Interviewer: The target is a DUF2171 domain-containing protein from Burkholderiaceae: MNCKPGDLAITTTRGRSIDVATPGILGRVVEVVRAASSHEVFVSTAGARFQFTGTSPAWVVKSRDLLPWKSGAGPNAGQVHFFHERPVQDAVLLPLGGVPVHDEQHDEVPA

The starting binder is a nanobody: EVQLVESGGGLVQAGGSLRLSCVASGITIKNRVLAWYRQPPGNERDWVATIHRRRLVYADSVKGRFTVSRDNAKNTLYLQMNSLEPEDTATYYCWDYDDNIWGQGTLVTVSS

Modelled complex:
């Protein structure tokens, strides 16, 4: 698992072969809330009910902006709706790291 | 009000270097989640890099060539771009996650 609850992360597949169906979900800064449960239902800002049916490890994430999600099945198949929270595969999340207090010893910048 | 203003774009030959600046006003950038994005002509916006406190994360396409830094005293975010290629041609934007504010963008053109 790349993430843990409370992490800030960026949605990206650059450098990895990961299929992401929803246009516009990449390049988003999100907060990792909790593990996504199989068959969990999420409600869009417009009241549409989407069910998470993925089998790969995934997290419920939230952002300061709305997150798109394209349904693959059901009455909303092919439609993109917008959510305050939605599931995202762990493999698509790259953590920005924790909130350091005073320590920068292991930054990515050259020492 | 929060404003982000990018500058430093221009025309540069392949292999060259350019430094972009993003000056913030209305906020103190020190602890904010800030990012650089770019939009190539006729294409969708691509993520370039994100900074939060001391953590830096880069898109694979720019890693090793681009460097983000922050000057807290000047309230300015920088993007140092080295070894530029024609594929780096784009309008570059800075973005503030906390208030969801974008700058106006600065155009970078890399000629072959």
């Amino acid at each position: 698992m790349n993430c843990k609850p409370g992490d800030l992360a960026i949605t990206t597949t650059r450098g990895r072969s990961i299929d992401v169906a929803t246009p516009g979900i990449l390049g988003r800064v999100v907060e990792v809330v909790r593990a996504a449960s199989s068959h969990e239902v999420f409600v869009s800002t417009a009241g549409a009910r989407f069910q998470f049916t993925g089998t790969s490890p995934a997290w419920v994430v939230k952002s300061r902006d709305l997150l798109p999600w394209k349904s693959g099945a059901g009455p909303n198949a092919g439609q993109v709706h917008f959510f305050h929270e939605r599931p995202v595969q762990d493999a698509v999340l790259l953590p920005l790291g924790g909130v350091p207090v005073h320590d920068e010893q292991h930054d990515e910048v050259p020492a | 009000e929060v404003q982000l203003v990018e500058s430093g774009g221009g025309l540069v030959q392949a292999g060259g270097s350019l430094r972009l600046s993003c000056v913030a006003s209305g906020i103190t950038i020190k602890n904010r989640v800030l990012a650089w994005y770019r939009q190539p002509p006729g294409n969708e916006r691509d993520w370039v890099a994100t900074i939060h406190r001391r953590r830096l994360v880069y898109a694979d396409s720019v890693k090793g060539r681009f460097t983000v830094s922050r000057d807290n005293a000047k309230n300015t975010l920088y993007l140092q771009m080295n070894s530029l290629e024609p594929e780096d041609t784009a309008t570059y934007y800075c973005w503030d996650y906390d208030d969801n504010i974008w700058g106006q963008g600065t155009l970078v053109t890399v000629s072959s």

Numbering runs sequentially along each chain, with no antibody scheme. What is the site like?

Designer: The target offers hydrophobic strand residues such as L8, I10 and V29, bordered by loops mixing polar, charged and nonpolar side chains. The starting nanobody has no reliable placement on it. Every structure and binding effect here is computed, not measured. Each mutant is compared with the template, the best design so far.

Interviewer: What would you expect R54L, in CDR2, to do to binding?

Designer: Probably nothing. Leucine removes a positive charge and rests against the target's D107, an acidic partner with little to offer a hydrophobic side chain. The template stays.

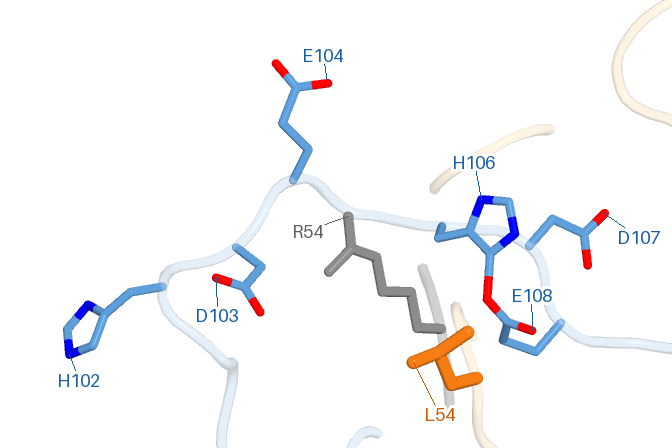
R54L near target D103, D107 and E108, with the old side chain gray, the new one orange and target residues blue. Here and below, any dashes link polar atoms that lie close in one sampled model; the description keeps to bonds found in a majority of the models.

Interviewer: Would L56V/Y97N be a step backward?

Designer: The prediction is more like standing still. In CDR2, V56 only grazes target Q105, H106 and D107, while N97 in CDR3 lies against target V29. Neither swap is kept.

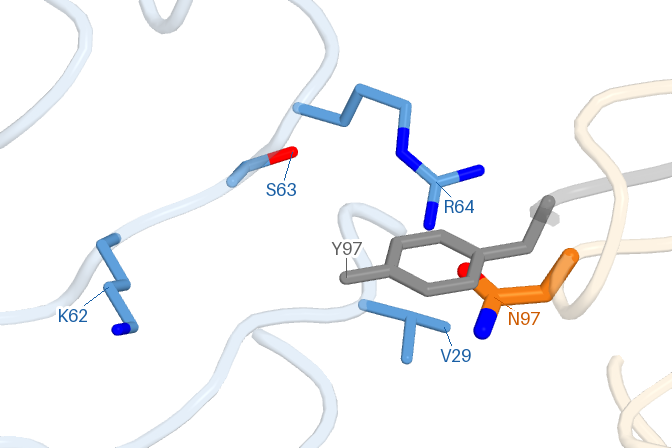
Y97N with target V29, K62, S63 and R64.

Interviewer: How does R55Q alter recognition of the target?

Designer: Predicted recognition improves greatly, and the binder now has a credible pose. Q55, in CDR2, hydrogen-bonds to the backbone of target P95 and G97 and lies against L96. A neutral amide can both donate and accept hydrogen bonds, which plausibly suits this uncharged stretch better than arginine does. This becomes the template.

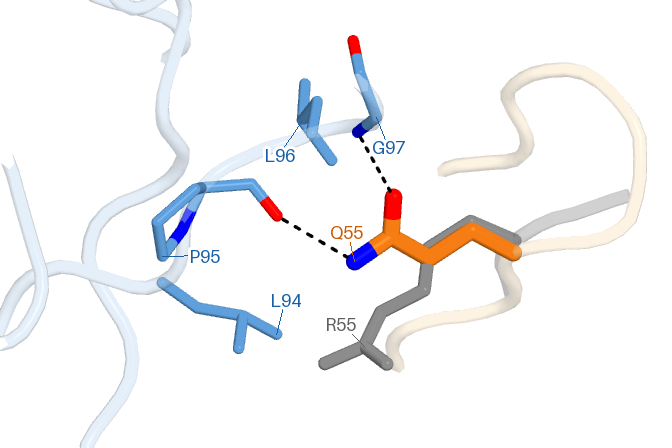
R55Q beside target P95, L96 and G97, with the old binder laid onto the new pose.

Interviewer: Were the binder to carry N100R, how would it fare?

Designer: Likely better than the template. In CDR3, N100 hydrogen-bonds to target D65. Arginine makes that a salt bridge and packs against both D65 and R64. The gain apparently outweighs the like charge of R64 and some losses: binder V33 leaves target V29, Y37 loses its hydrogen bond to the target's G27 backbone, and the Y97 backbone loses one to R64. N100R is carried forward.

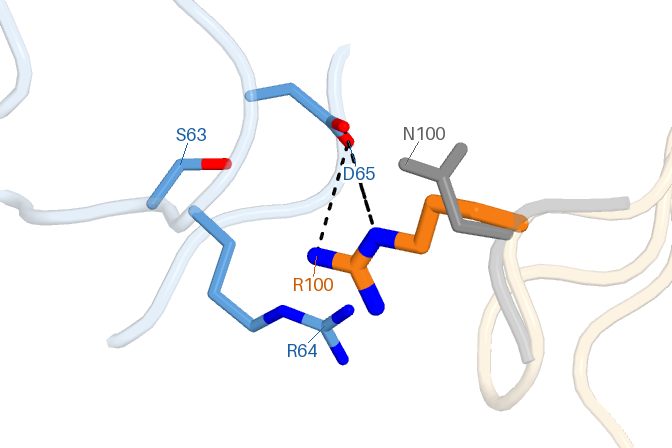
N100R with target S63, R64 and D65.

Interviewer: How does T50K compare with the template?

Designer: It probably underperforms by a wide margin. T50, in CDR2, sits against target I10, and with lysine no dependable pose remains. A long, charged side chain is presumably hard to accommodate on that hydrophobic surface.

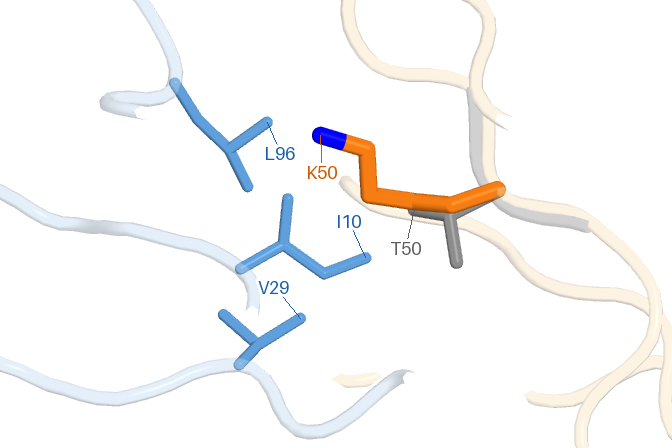
T50K laid onto the earlier design's pose, near target I10, V29 and L96.

Interviewer: What do you expect R53K/R100N to do to binding strength?

Designer: Probably weaken it sharply. In CDR2, R53 hydrogen-bonds to the backbone of target V99 and packs against V101, whereas lysine only leans on V99. Position 100 falls back from a salt bridge to a hydrogen bond with D65. Binder R54 gains a salt bridge to target D103, and Y97 and D98 gain contacts with target R64, but these don't compensate. Undoing N100R likely contributes, though lysine's share is unclear.

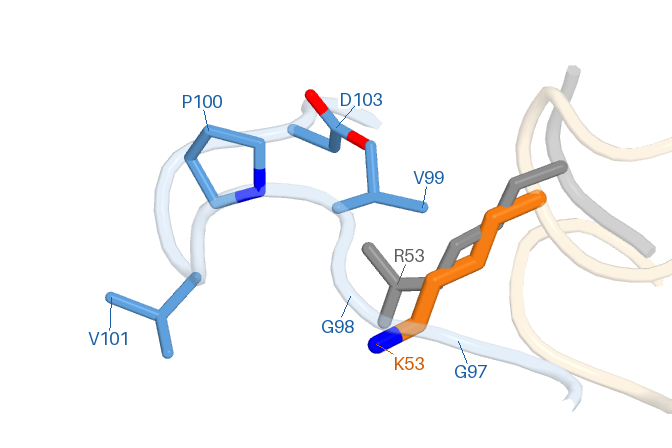
R53K with target V99, P100, V101 and D103.

Interviewer: Would Y97V/R100K be a step backward?

Designer: Yes, predicted binding worsens severely, and the pose becomes uncertain. In the template, Y97 covers target L8 and V29 while R100 pairs with D65. Both side chains get shorter at once, so this mutant can't apportion the damage.

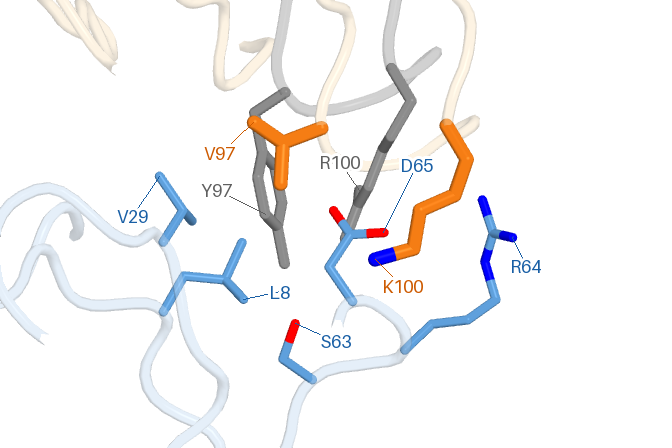
Y97V/R100K with target L8, V29, R64 and D65.

Interviewer: How does R53T change recognition?

Designer: Modelled recognition gets much worse. Threonine holds no lasting contact where arginine reaches target V99 and V101, and the binder shifts. Its H52 meets target L96 and its D98 backbone bonds to R64, but framework W47 comes away from target L26. The cost may lie in that rearrangement as much as in the missing arginine.

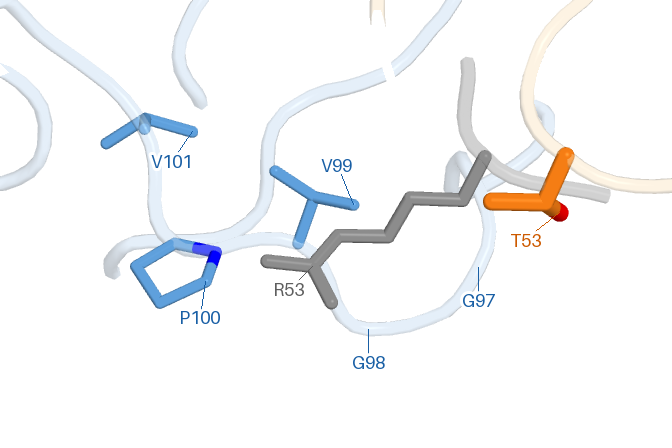
R53T with target V99, P100 and V101.

Interviewer: How would a binder carrying R54H/V57D fare?

Designer: Likely far worse than the template, with no convincing placement. R54 only brushes target E108, but V57, also in CDR2, packs against I10 and T12. Burying a carboxylate there should be costly, so I suspect V57D, though the pair doesn't prove it.

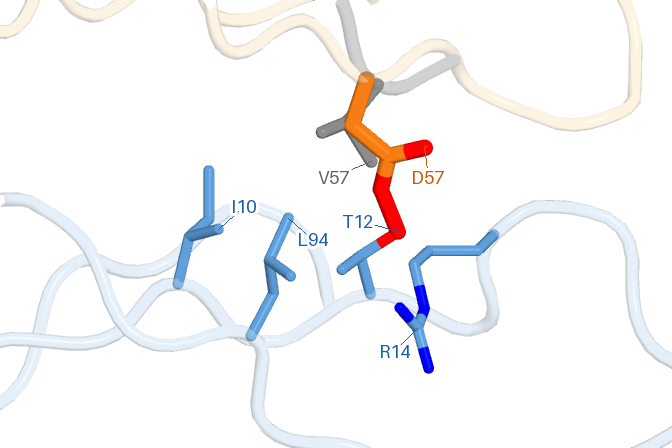
V57D with target I10, T12, R14 and L94.

Interviewer: And how does R54H alone compare?

Designer: It probably matches the template, which stays. Histidine skims target D107, E108 and V109, much as arginine skims E108. The position looks peripheral, which points to V57D as the trouble in the previous mutant.

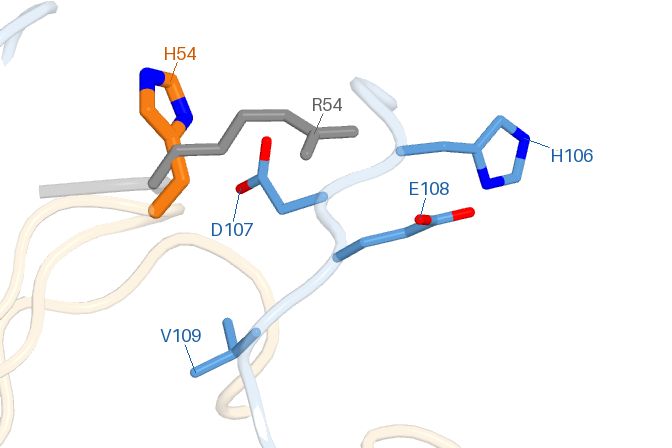
R54H with target D107, E108 and V109.

Interviewer: What would Y58R do to binding, if anything?

Designer: Probably nothing. This CDR2 tyrosine has only glancing contact with target T12. Arginine keeps that and adds a light touch on A111. Neither seems to supply much grip, and the swap is dropped.

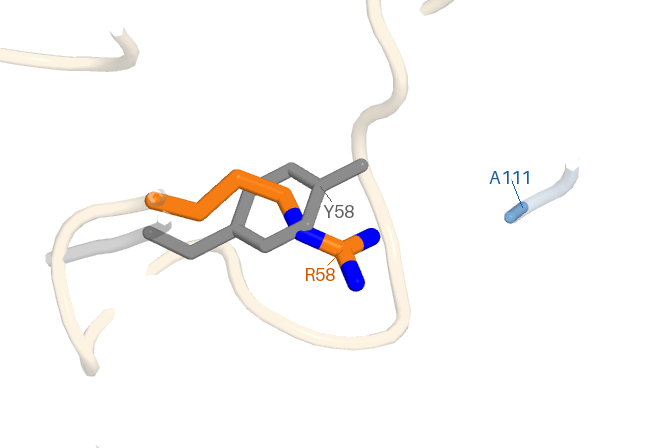
Y58R with target A111.

Interviewer: Would V57Q/Y58N set the binder back?

Designer: Yes, heavily, in the prediction, and no trustworthy pose survives. Valine's snug contact with target I10 and T12 is traded for a longer, polar side chain. Since position 58 tolerates arginine, V57Q is the likelier cause, but Y58N isn't cleared.

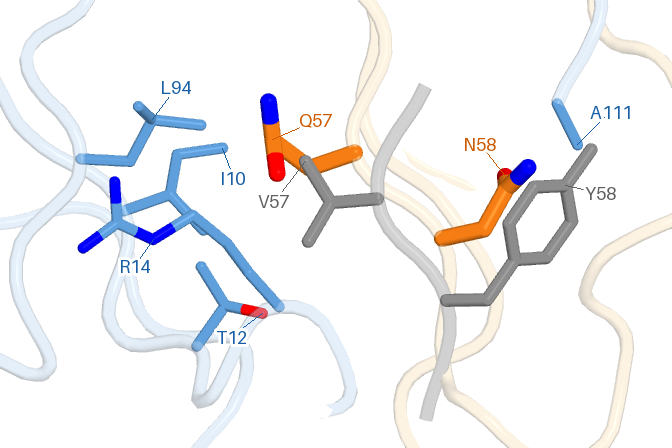
V57Q/Y58N with target I10, T12, L94 and A111.

Interviewer: How does R100K by itself affect recognition?

Designer: Predicted recognition worsens. Lysine keeps the salt bridge to target D65 but loses the packing against R64, and the pose moves. Charge alone seems insufficient. Arginine's broad, flat guanidinium group may provide contact that lysine can't.

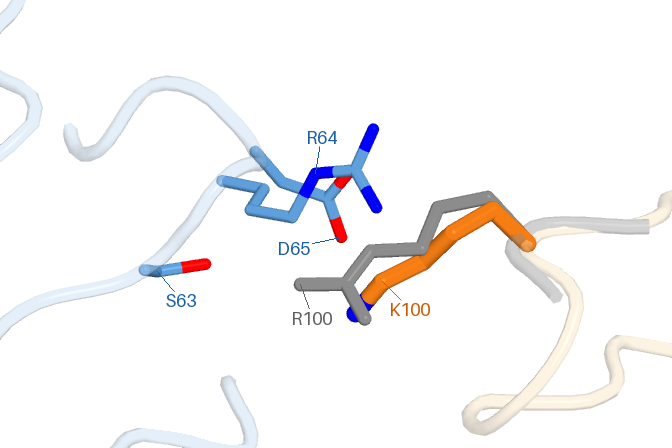
R100K with target S63, R64 and D65.

Interviewer: How would the binder fare with just Y97V?

Designer: Likely far worse than the template, with no settled pose. Valine is hydrophobic, but probably too short to cover target L8 and V29 as the ring does. This swap alone could account for the collapse of Y97V/R100K. The earlier, neutral mutant containing Y97N is no counterexample, since its template had no firm pose to lose.

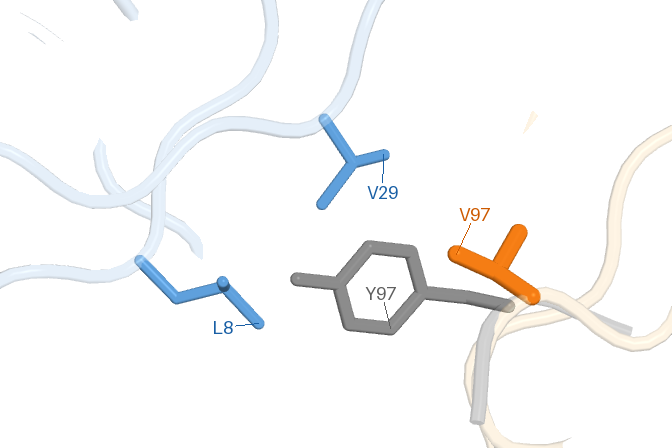
Y97V laid onto the earlier design's pose, with target L8 and V29.

Interviewer: How does R53N measure up?

Designer: It probably performs on a par with the template and isn't kept. Asparagine gives up the contacts with target V99 and V101 and merely brushes V109. So arginine's contacts look dispensable, and the contacts don't explain why asparagine is tolerated when threonine isn't.

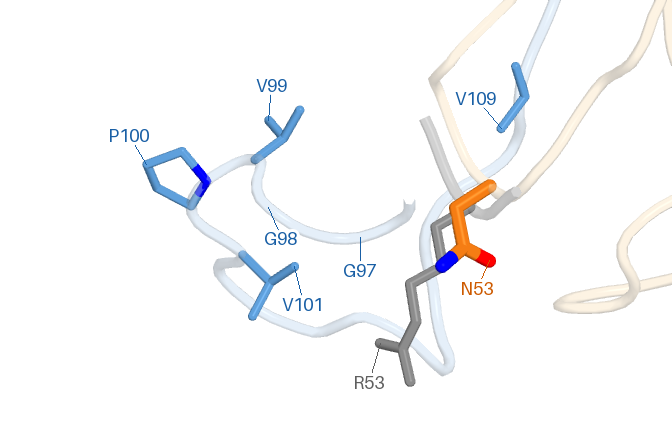
R53N with target V99, V101 and V109.

Interviewer: What would you expect of Y97W/D98N?

Designer: Probably stronger binding. W97 packs on target L8 and V29 as tyrosine does, and N98, like the aspartate, only grazes target R64. The pose also shifts. The larger ring may cover the hydrophobic patch more fully, but the partners are unchanged and neither swap appears alone, so the credit stays with the pair. Both are kept.

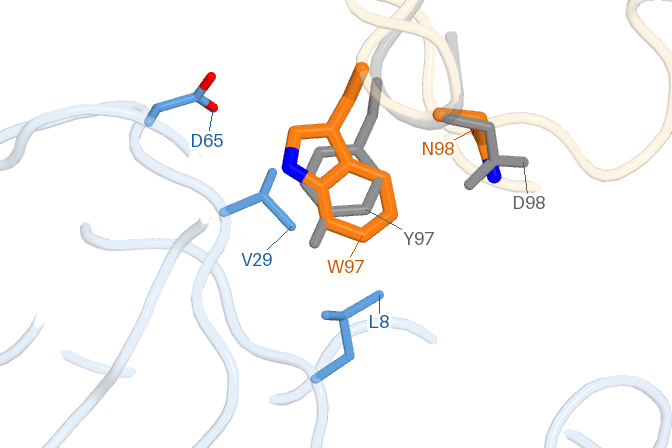
Y97W/D98N with target L8, V29 and D65.

Interviewer: Which design comes out best overall?

Designer: The one carrying R55Q/Y97W/D98N/N100R, with a confidently modelled interface and predicted binding far better than the start: EVQLVESGGGLVQAGGSLRLSCVASGITIKNRVLAWYRQPPGNERDWVATIHRRQLVYADSVKGRFTVSRDNAKNTLYLQMNSLEPEDTATYYCWDWNDRIWGQGTLVTVSS

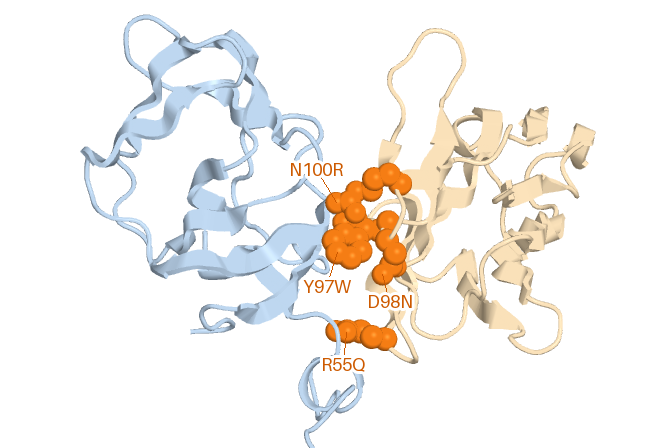
The final complex, with the target pale blue, the binder pale orange and side chains that differ from the start as orange spheres.

Interviewer: So what does this target want from a binder?

Designer: The predictions favor a hydrophobic centre with specific polar contacts around it. At binder position 97, they favor a large aromatic ring over target L8 and V29. Compact, uncharged T50 and V57 sit on target I10, with V57 also reaching T12 and L94. Framework W47 covers target I10, T12, L26 and G27, and framework D60 hydrogen-bonds to T13 and the G15 backbone, though no mutant tests either.

Around that centre, they favor glutamine at 55, bonding to the backbone of target P95 and G97, and arginine at 100, pairing with D65 while lying against R64.

They disfavor lysine at 50, valine at 97, lysine or asparagine at 100, and probably charged or polar replacements for V57. Position 53 needs caution, since it accepts asparagine but not threonine. The single swaps at 54 and 58 make little predicted difference, so those positions seem to offer freedom but little grip.